The target is calcium and integrin-binding family member 4-like, from Elasmobranchii.

Target sequence: MIDKSHRTWNRTDAYMPDTPRLTTCFALTFLTTIEIQHVHQKFMQLAGEVTDFKTQVITSAQVSSIPAIQVNPFKDQICKVFSWNKEGLFSFDEFLEMMSVFSENASLSVKADYAFRIYDLNGNDYIDQEDIRNIILRLTYGMMDETNISVLIHYILDEGDLNNDGMLSFSEFKNVIERSPDFQKSFTIRF

Starting minibinder: DDDDDEEFEELLPVLKQLRFIWNKIEKEAEENDDDDVLDYSIYFRLAILLLFASVIIRKMRRRSRRRRRYDDDDVDEFASFFSLLLRRFR

Co-folded model of the target and the binder:
């Protein structure tokens, strides 16, 4: 039985005892001490009545009440990706990870990694045509007609699908993202 | 060469529809002039749509260089429109 408290099993290095070392690195690399304090203040504000400083959690509903997330058409995927056990609860470490990825200073590579996870709507580790269609529909409030959606999918894949399998791997997706340098700034929440 | 014409005829309607949708989103954002809500809702939507539009514009520009088209001004007009939107949401 895998112990949920040993999250290092999920990613890379069995010697890492915490939530992904990426979270710790993100906080040390991307956020200053002052910014971490602001994130902590926001976490406690969302929690409201705090019962225990070290064990406090907040819900996906509380996270989704943040204005920038509330209006995001991918708020469900954002909460799913950053809530490790997918039960809709965020520890401070998970909330800090989310805010670190969306911070202004997070690298394009880190943002692309999490964007890939958010946009992989069917969870198959690729961004396939169905995912791209649903992304377009969410972003356009369903206003884009089917003919234009099909054309857009075709040319996105023509640009990024280097092995012609009809899907974007992470490396192919990242390649497309790197050709749009404004993506990093646009994948940002100011707090 | 026929393939190049077909690509142009397919891509131009997509750019027109993206511009139309963008104009509706921008108008709605101006009517809901709450800076916190407006900033983040708009950023996520427009960033990805601008990514998609940039792919299309790059494809159309490669085609135009191969063919010398009288309507290259239309592609440049759309590119300028989307570039202005990028500046606004930076």
């Amino acid at each position: 039985m895998i112990d949920k408290s040993h999250r290092t099993w999920n990613r890379t290095d069995a010697y890492m005892p915490d939530t992904p070392r990426l979270t710790t690195c993100f906080a040390l690399t991307f956020l200053t001490t002052i910014e971490i304090q602001h994130v902590h203040q926001k976490f406690m504000q969302l929690a409201g009545e705090v019962t225990d400083f070290k064990t406090q959690v907040i819900t996906s509903a509380q996270v989704s009440s943040i204005p920038a997330i509330q209006v995001n058409p991918f708020k469900d995927q954002i909460c799913k990706v950053f809530s490790w056990n997918k039960e809709g609860l965020f520890s401070f470490d998970e909330f800090l990870e989310m805010m670190s990825v969306f911070s202004e200073n997070a690298s394009l590579s880190v943002k692309a990694d999490y964007a890939f996870r958010i946009y992989d709507l069917n969870g198959n580790d690729y961004i396939d045509q169905e995912d791209i269609r649903n992304i377009i529909l969410r972003l356009t409030y369903g206003m884009m007609d089917e003919t234009n959606i099909s054309v857009l999918i075709h040319y996105i894949l023509d640009e990024g699908d280097l092995n012609n399998d009809g899907m974007l791997s992470f490396s192919e997706f990242k390649n497309v993202i790197e050709r749009s340098p404004d993506f990093q700034k646009s994948f940002t929440i100011r707090f | 060469d026929d393939d190049d014409d077909e690509e142009f005829e397919e891509l131009l309607p997509v750019l027109k529809q993206l511009r139309f949708i963008w104009n509706k989103i921008e108008k709605e954002a101006e009517e809901n002039d709450d800076d916190d809500v407006l900033d983040y809702s708009i950023y996520f939507r427009l960033a990805i749509l601008l990514l998609f539009a940039s792919v299309i514009i790059r494809k159309m520009r490669r085609r135009s260089r191969r063919r010398r088209r009288y309507d290259d001004d239309d592609v440049d007009e759309f590119a300028s429109f989307f570039s202005l939107l990028l500046r606004r949401f930076r």

All structures and binding outcomes here come from computation, not measurement.

Do the binder mutations I48->M, V55->W and K59->H compromise binding? No, predicted binding is intact. All lie in helix 2. M48 keeps isoleucine's contacts and adds target S186 and F187, while W55 leaves target E159 for I156, V176 and a hydrogen bond to S180. H59 gives up lysine's salt bridge with target D158. Gains and losses may cancel, and the starting design remains the incumbent, the best so far.

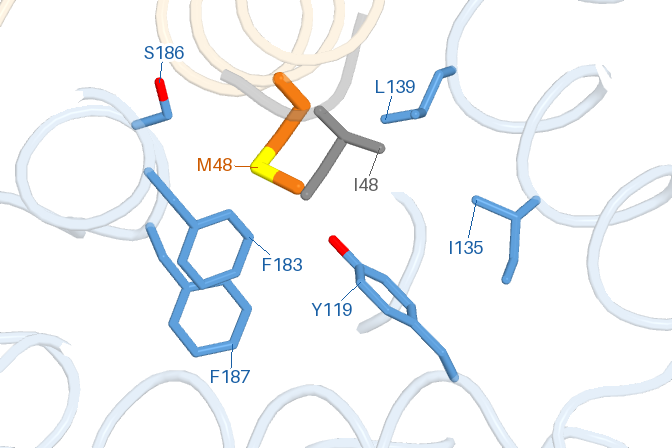
I48->M near target Y119, L139, F183, S186 and F187, with the old side chain gray, the new one orange and target residues blue. These views use one predicted model apiece and draw its polar contacts as dashes; only those that persist from model to model count as bonds in the text.

Is the candidate with Q17->E and V55->A a weaker or stronger partner for the target? Apparently neither, by prediction. In helix 1, E17 loses the hydrogen bond to the target's M143 backbone but keeps those to the D145 backbone and N148. A55 still touches target E159, so position 55 seems to accept small and large side chains alike. Neither mutation is kept.

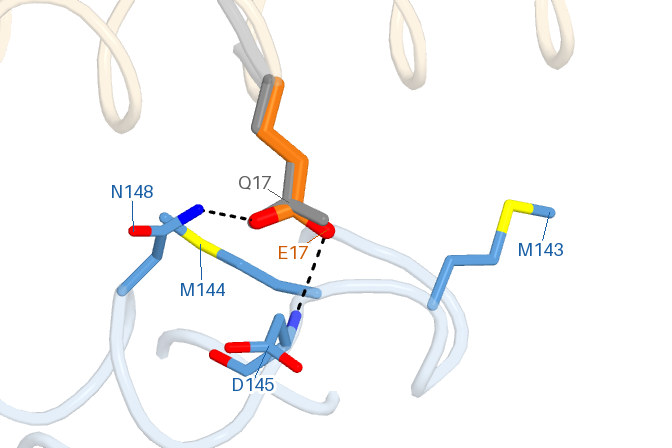
Q17->E beside target M143, M144, D145 and N148.

Briefly: R45->H and binding? No clear predicted effect. From helix 2, arginine lies against target P73, L139 and Y141, hydrogen bonding to Y141 and the R138 backbone. Histidine instead touches target F74 and hydrogen bonds to N72 and Y119. One polar network plausibly replaces another, and the incumbent stays.

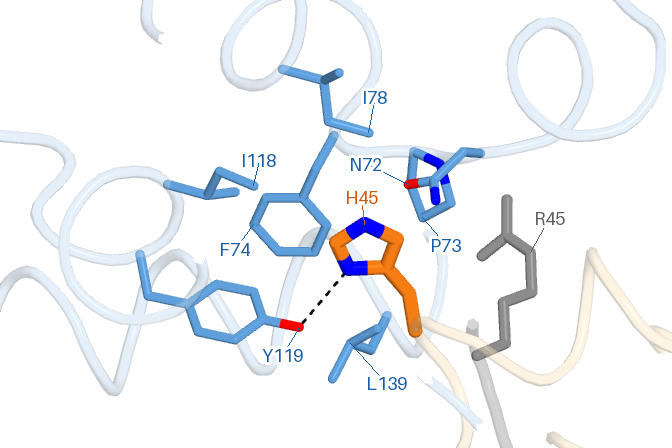
R45->H among target N72, P73, F74, Y119 and L139.

Can you tell whether E7->Q, I21->L and I25->F compromise binding? In the model, they don't. Along helix 1, Q7 all but loses target Y155, and L21 keeps T140 and M143 but releases M144. The larger F25 adds target T140 to its Y141 contact. This reshuffling brings no net gain and is set aside.

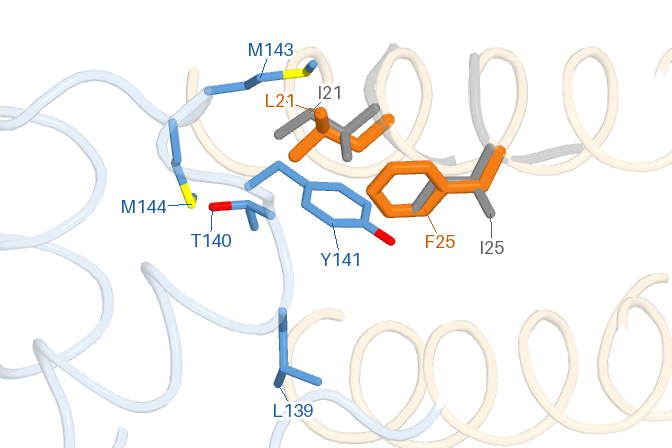
I21->L and I25->F near target T140, Y141, M143 and M144.

Does I21->A make a weaker or stronger partner? Neither, the prediction suggests. Alanine still touches target T140 but cannot reach M143 or M144. Losing those hydrophobic contacts costs little, which implies that position 21 is no essential anchor. The incumbent keeps its isoleucine.

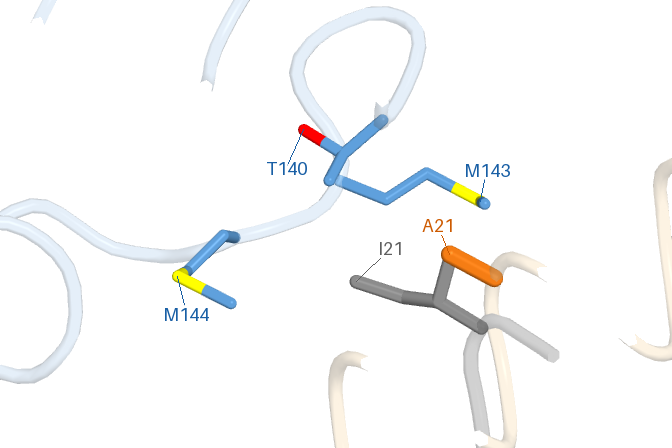
I21->A beside target T140, M143 and M144.

What do V14->E, F52->W and V55->A do to binding? They greatly impair it in the prediction. The candidate has no reliable placement, so only the old contacts offer clues. V14 sits against target M144, N148 and V151, a largely nonpolar spot for a charge. F52 nestles among target I135, I136, L152 and I156, where tryptophan may be too bulky. Since A55 was tolerated earlier, suspicion falls on the other two, though neither is isolated. All are discarded.

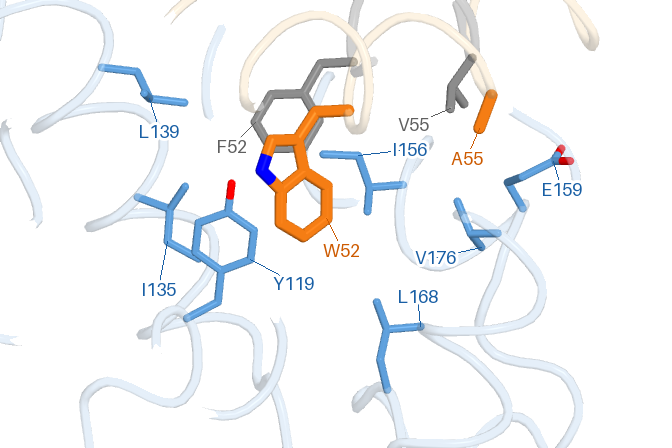
F52->W and V55->A with target I135, L139, I156 and E159.

Does L50->R compromise binding? It doesn't; it greatly strengthens predicted binding. This helix 2 leucine makes no lasting contact with the target, whereas the long, positive arginine forms a salt bridge with target D182. Binder Y43 also comes to rest against target K185 and S186. The new charge pair probably helps secure this part of the helix, and the candidate becomes the incumbent.

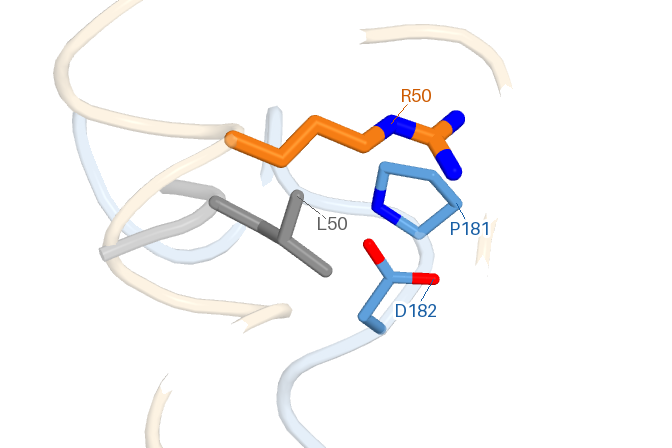
L50->R beside target P181 and D182.

Is the variant with Q17->D and R63->L a weaker or stronger partner? Stronger, it appears from the model. The shorter D17 drops some of glutamine's hydrogen bonds but keeps those to the target's D145 backbone and N148. Nearby, the binder's P13 backbone gains a hydrogen bond to target N148, and E7 gains one to Y155. Position 63, in helix 2, has no lasting target contact before or after. Helix 1 may sit better, but neither mutation can take sole credit. Both are carried forward.

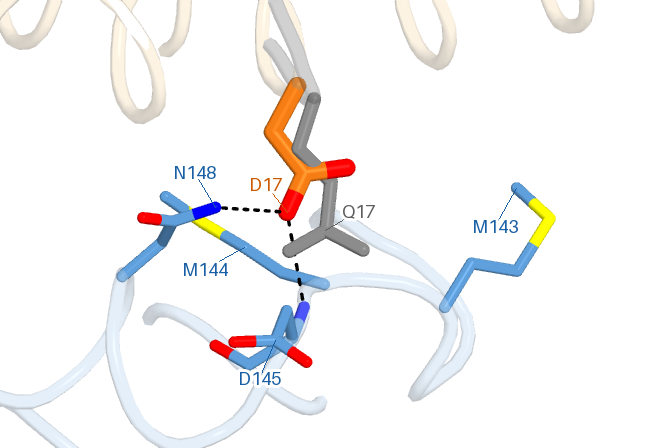
Q17->D beside target M143, M144, D145 and N148.

How about I21->L, L49->Q and F52->Y? Predicted binding suffers severely. The model cannot place this candidate with any certainty. In the incumbent, F52 is surrounded by target I136, L139, L152 and I156, an oily pocket where a tyrosine hydroxyl would probably lack a partner. L21 was tolerated before, but Q49 also adds polarity, at a helix 2 position that grazes target T140, so the blame cannot be assigned. The incumbent stands.

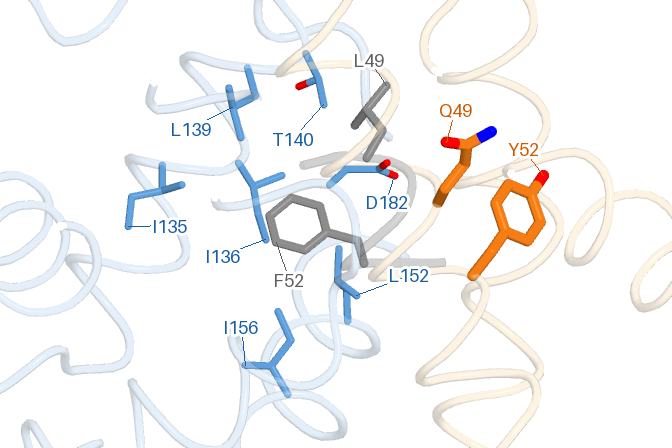
F52->Y and L49->Q, overlaid on the incumbent's pose, with target I136, L139, T140, L152 and I156.

Would you say E28->D compromises binding? No, computed binding holds steady. This helix 1 glutamate only brushes target Y141, and the shorter aspartate makes no lasting contact. There seems to be little to lose here, and the mutation is not adopted.

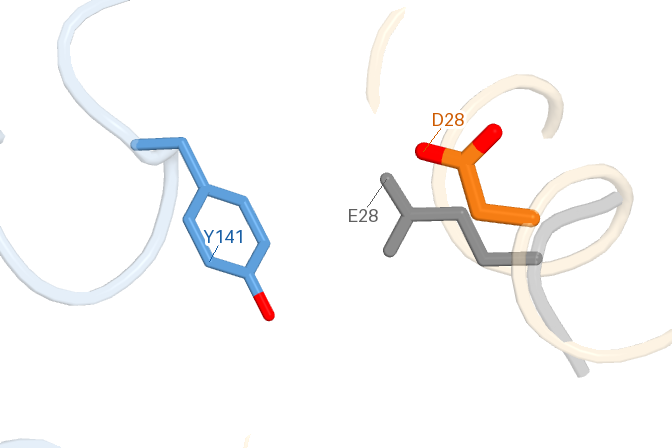
E28->D near target Y141.

Do Y40->N, I42->Y and A47->R yield a weaker or stronger partner? A stronger one is predicted. All three are in helix 2. N40 keeps target A68 but loses tyrosine's hydrogen bond to the R190 backbone, and Y42 just skims target Y141. Where alanine merely touched target D182, R47 forms a salt bridge with it and extends along K185 and S186. That echoes R50 and is the likeliest explanation, though it is not tested alone. All three enter the new incumbent.

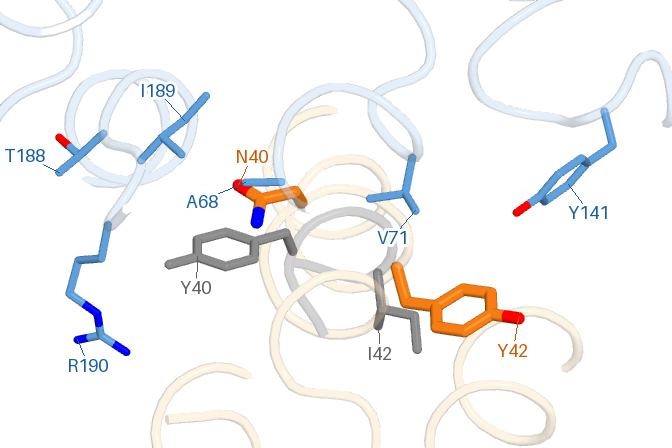
Y40->N and I42->Y with target A68, V71, Y141 and R190.

Briefly: E28->M, L51->I and K59->S, and binding? Little changes in the prediction. M28 picks up target Y141, I51 adds S180 and F183 to leucine's D182 contact, and S59 touches Y155 as lysine does. Elsewhere, binder R62 pairs with target D158, while E7 loses its hydrogen bond to Y155. Extra contacts need not make a better design, and these mutations are left behind.

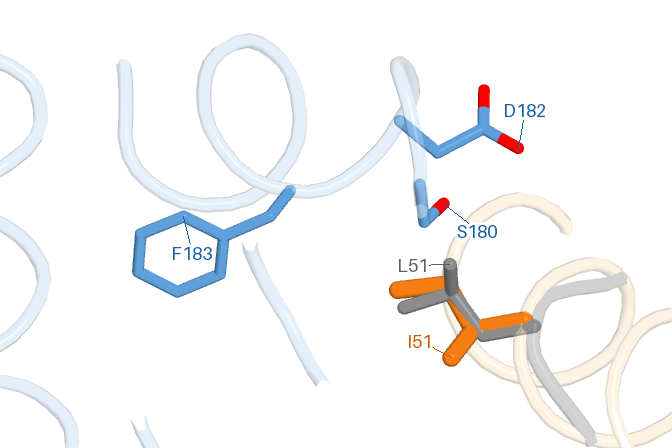
L51->I beside target S180, D182 and F183.

Do L11->M, P13->D and R45->V compromise binding? Yes, predicted binding is compromised. In helix 1, M11 preserves the contact with target Y155, but position 13 loses its backbone hydrogen bond to N148. V45 still touches target P73, L139 and Y141, yet cannot reproduce arginine's hydrogen bonds to Y141 and the R138 and L139 backbones. Either loss could matter, and the candidate is dropped.

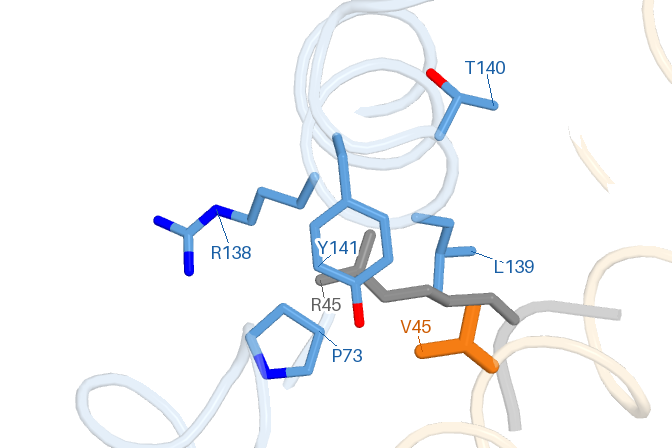
R45->V among target P73, R138, L139 and Y141.

Is the variant with R45->V alone a weaker or stronger partner? Weaker, according to the model. Valine retains target P73 and L139 but loses Y141 and the hydrogen bonds, and binder D36 slips away from target P67 and A68. Histidine, tolerated in the starting design, found polar partners of its own. The inference is that position 45 needs hydrogen bonding or reach more than arginine specifically. R45 stays.

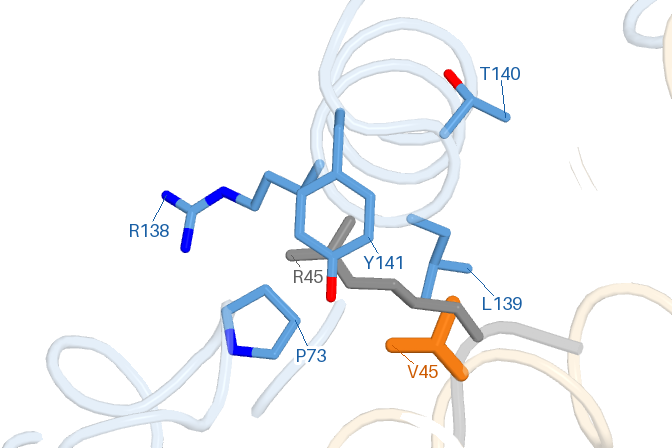
R45->V as a single mutation, with target P73, R138, L139 and Y141.

What do E10->D and I21->M mean for binding? No appreciable effect is predicted. In helix 1, the shorter D10 loses the hydrogen bond to target Y155 and hardly reaches V151. M21 keeps target T140 and M143 but not M144. Both positions appear forgiving, and the incumbent is unchanged.

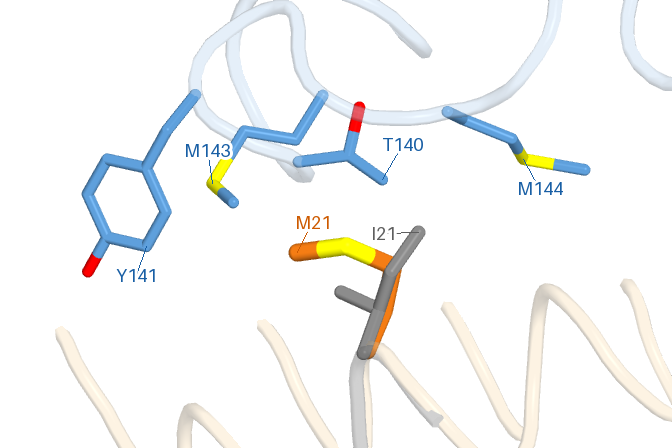
I21->M near target T140, Y141, M143 and M144.

The best design overall carries Q17->D, Y40->N, I42->Y, A47->R, L50->R and R63->L. It is predicted to bind far better than the start, with a confidently modelled interface.

Final sequence: DDDDDEEFEELLPVLKDLRFIWNKIEKEAEENDDDDVLDNSYYFRLRILRLFASVIIRKMRRLSRRRRRYDDDDVDEFASFFSLLLRRFR

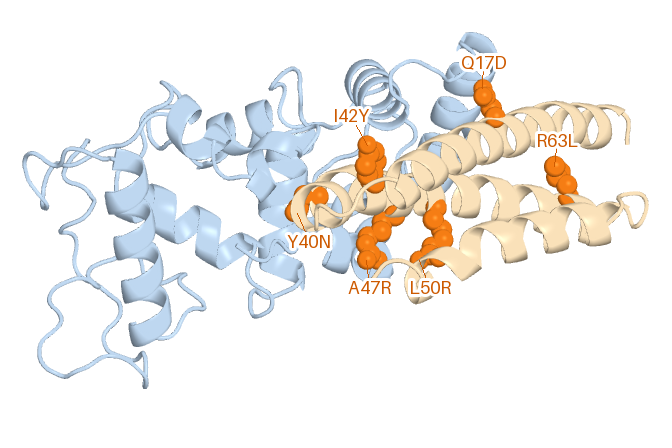
The final complex, with the target pale blue, the binder pale orange and side chains that differ from the start as orange spheres.

For this target, the predictions favor a helix 2 that combines a hydrophobic center with well-placed polar side chains. The clearest gain comes from arginine at binder position 50, paired with target D182; arginine at 47 plausibly reinforces it. Position 45 favors a hydrogen-bonding side chain, with arginine addressing target R138, L139 and Y141, and disfavors valine. Phenylalanine at 52 fills the pocket of target I136, L139, L152 and I156, while binder F44 and I48 add further hydrophobic contact with L139.

On helix 1, the predictions favor retaining a nonpolar V14 against target V151 and a hydrogen bond acceptor at 17, such as aspartate, facing target D145 and N148. Binder positions 21, 28, 55 and 59 leave room for variation. Be wary of a larger or more polar ring at 52, a charge at 14 or a polar residue at 49: each appears in a candidate whose predicted binding collapses, although none is tested alone.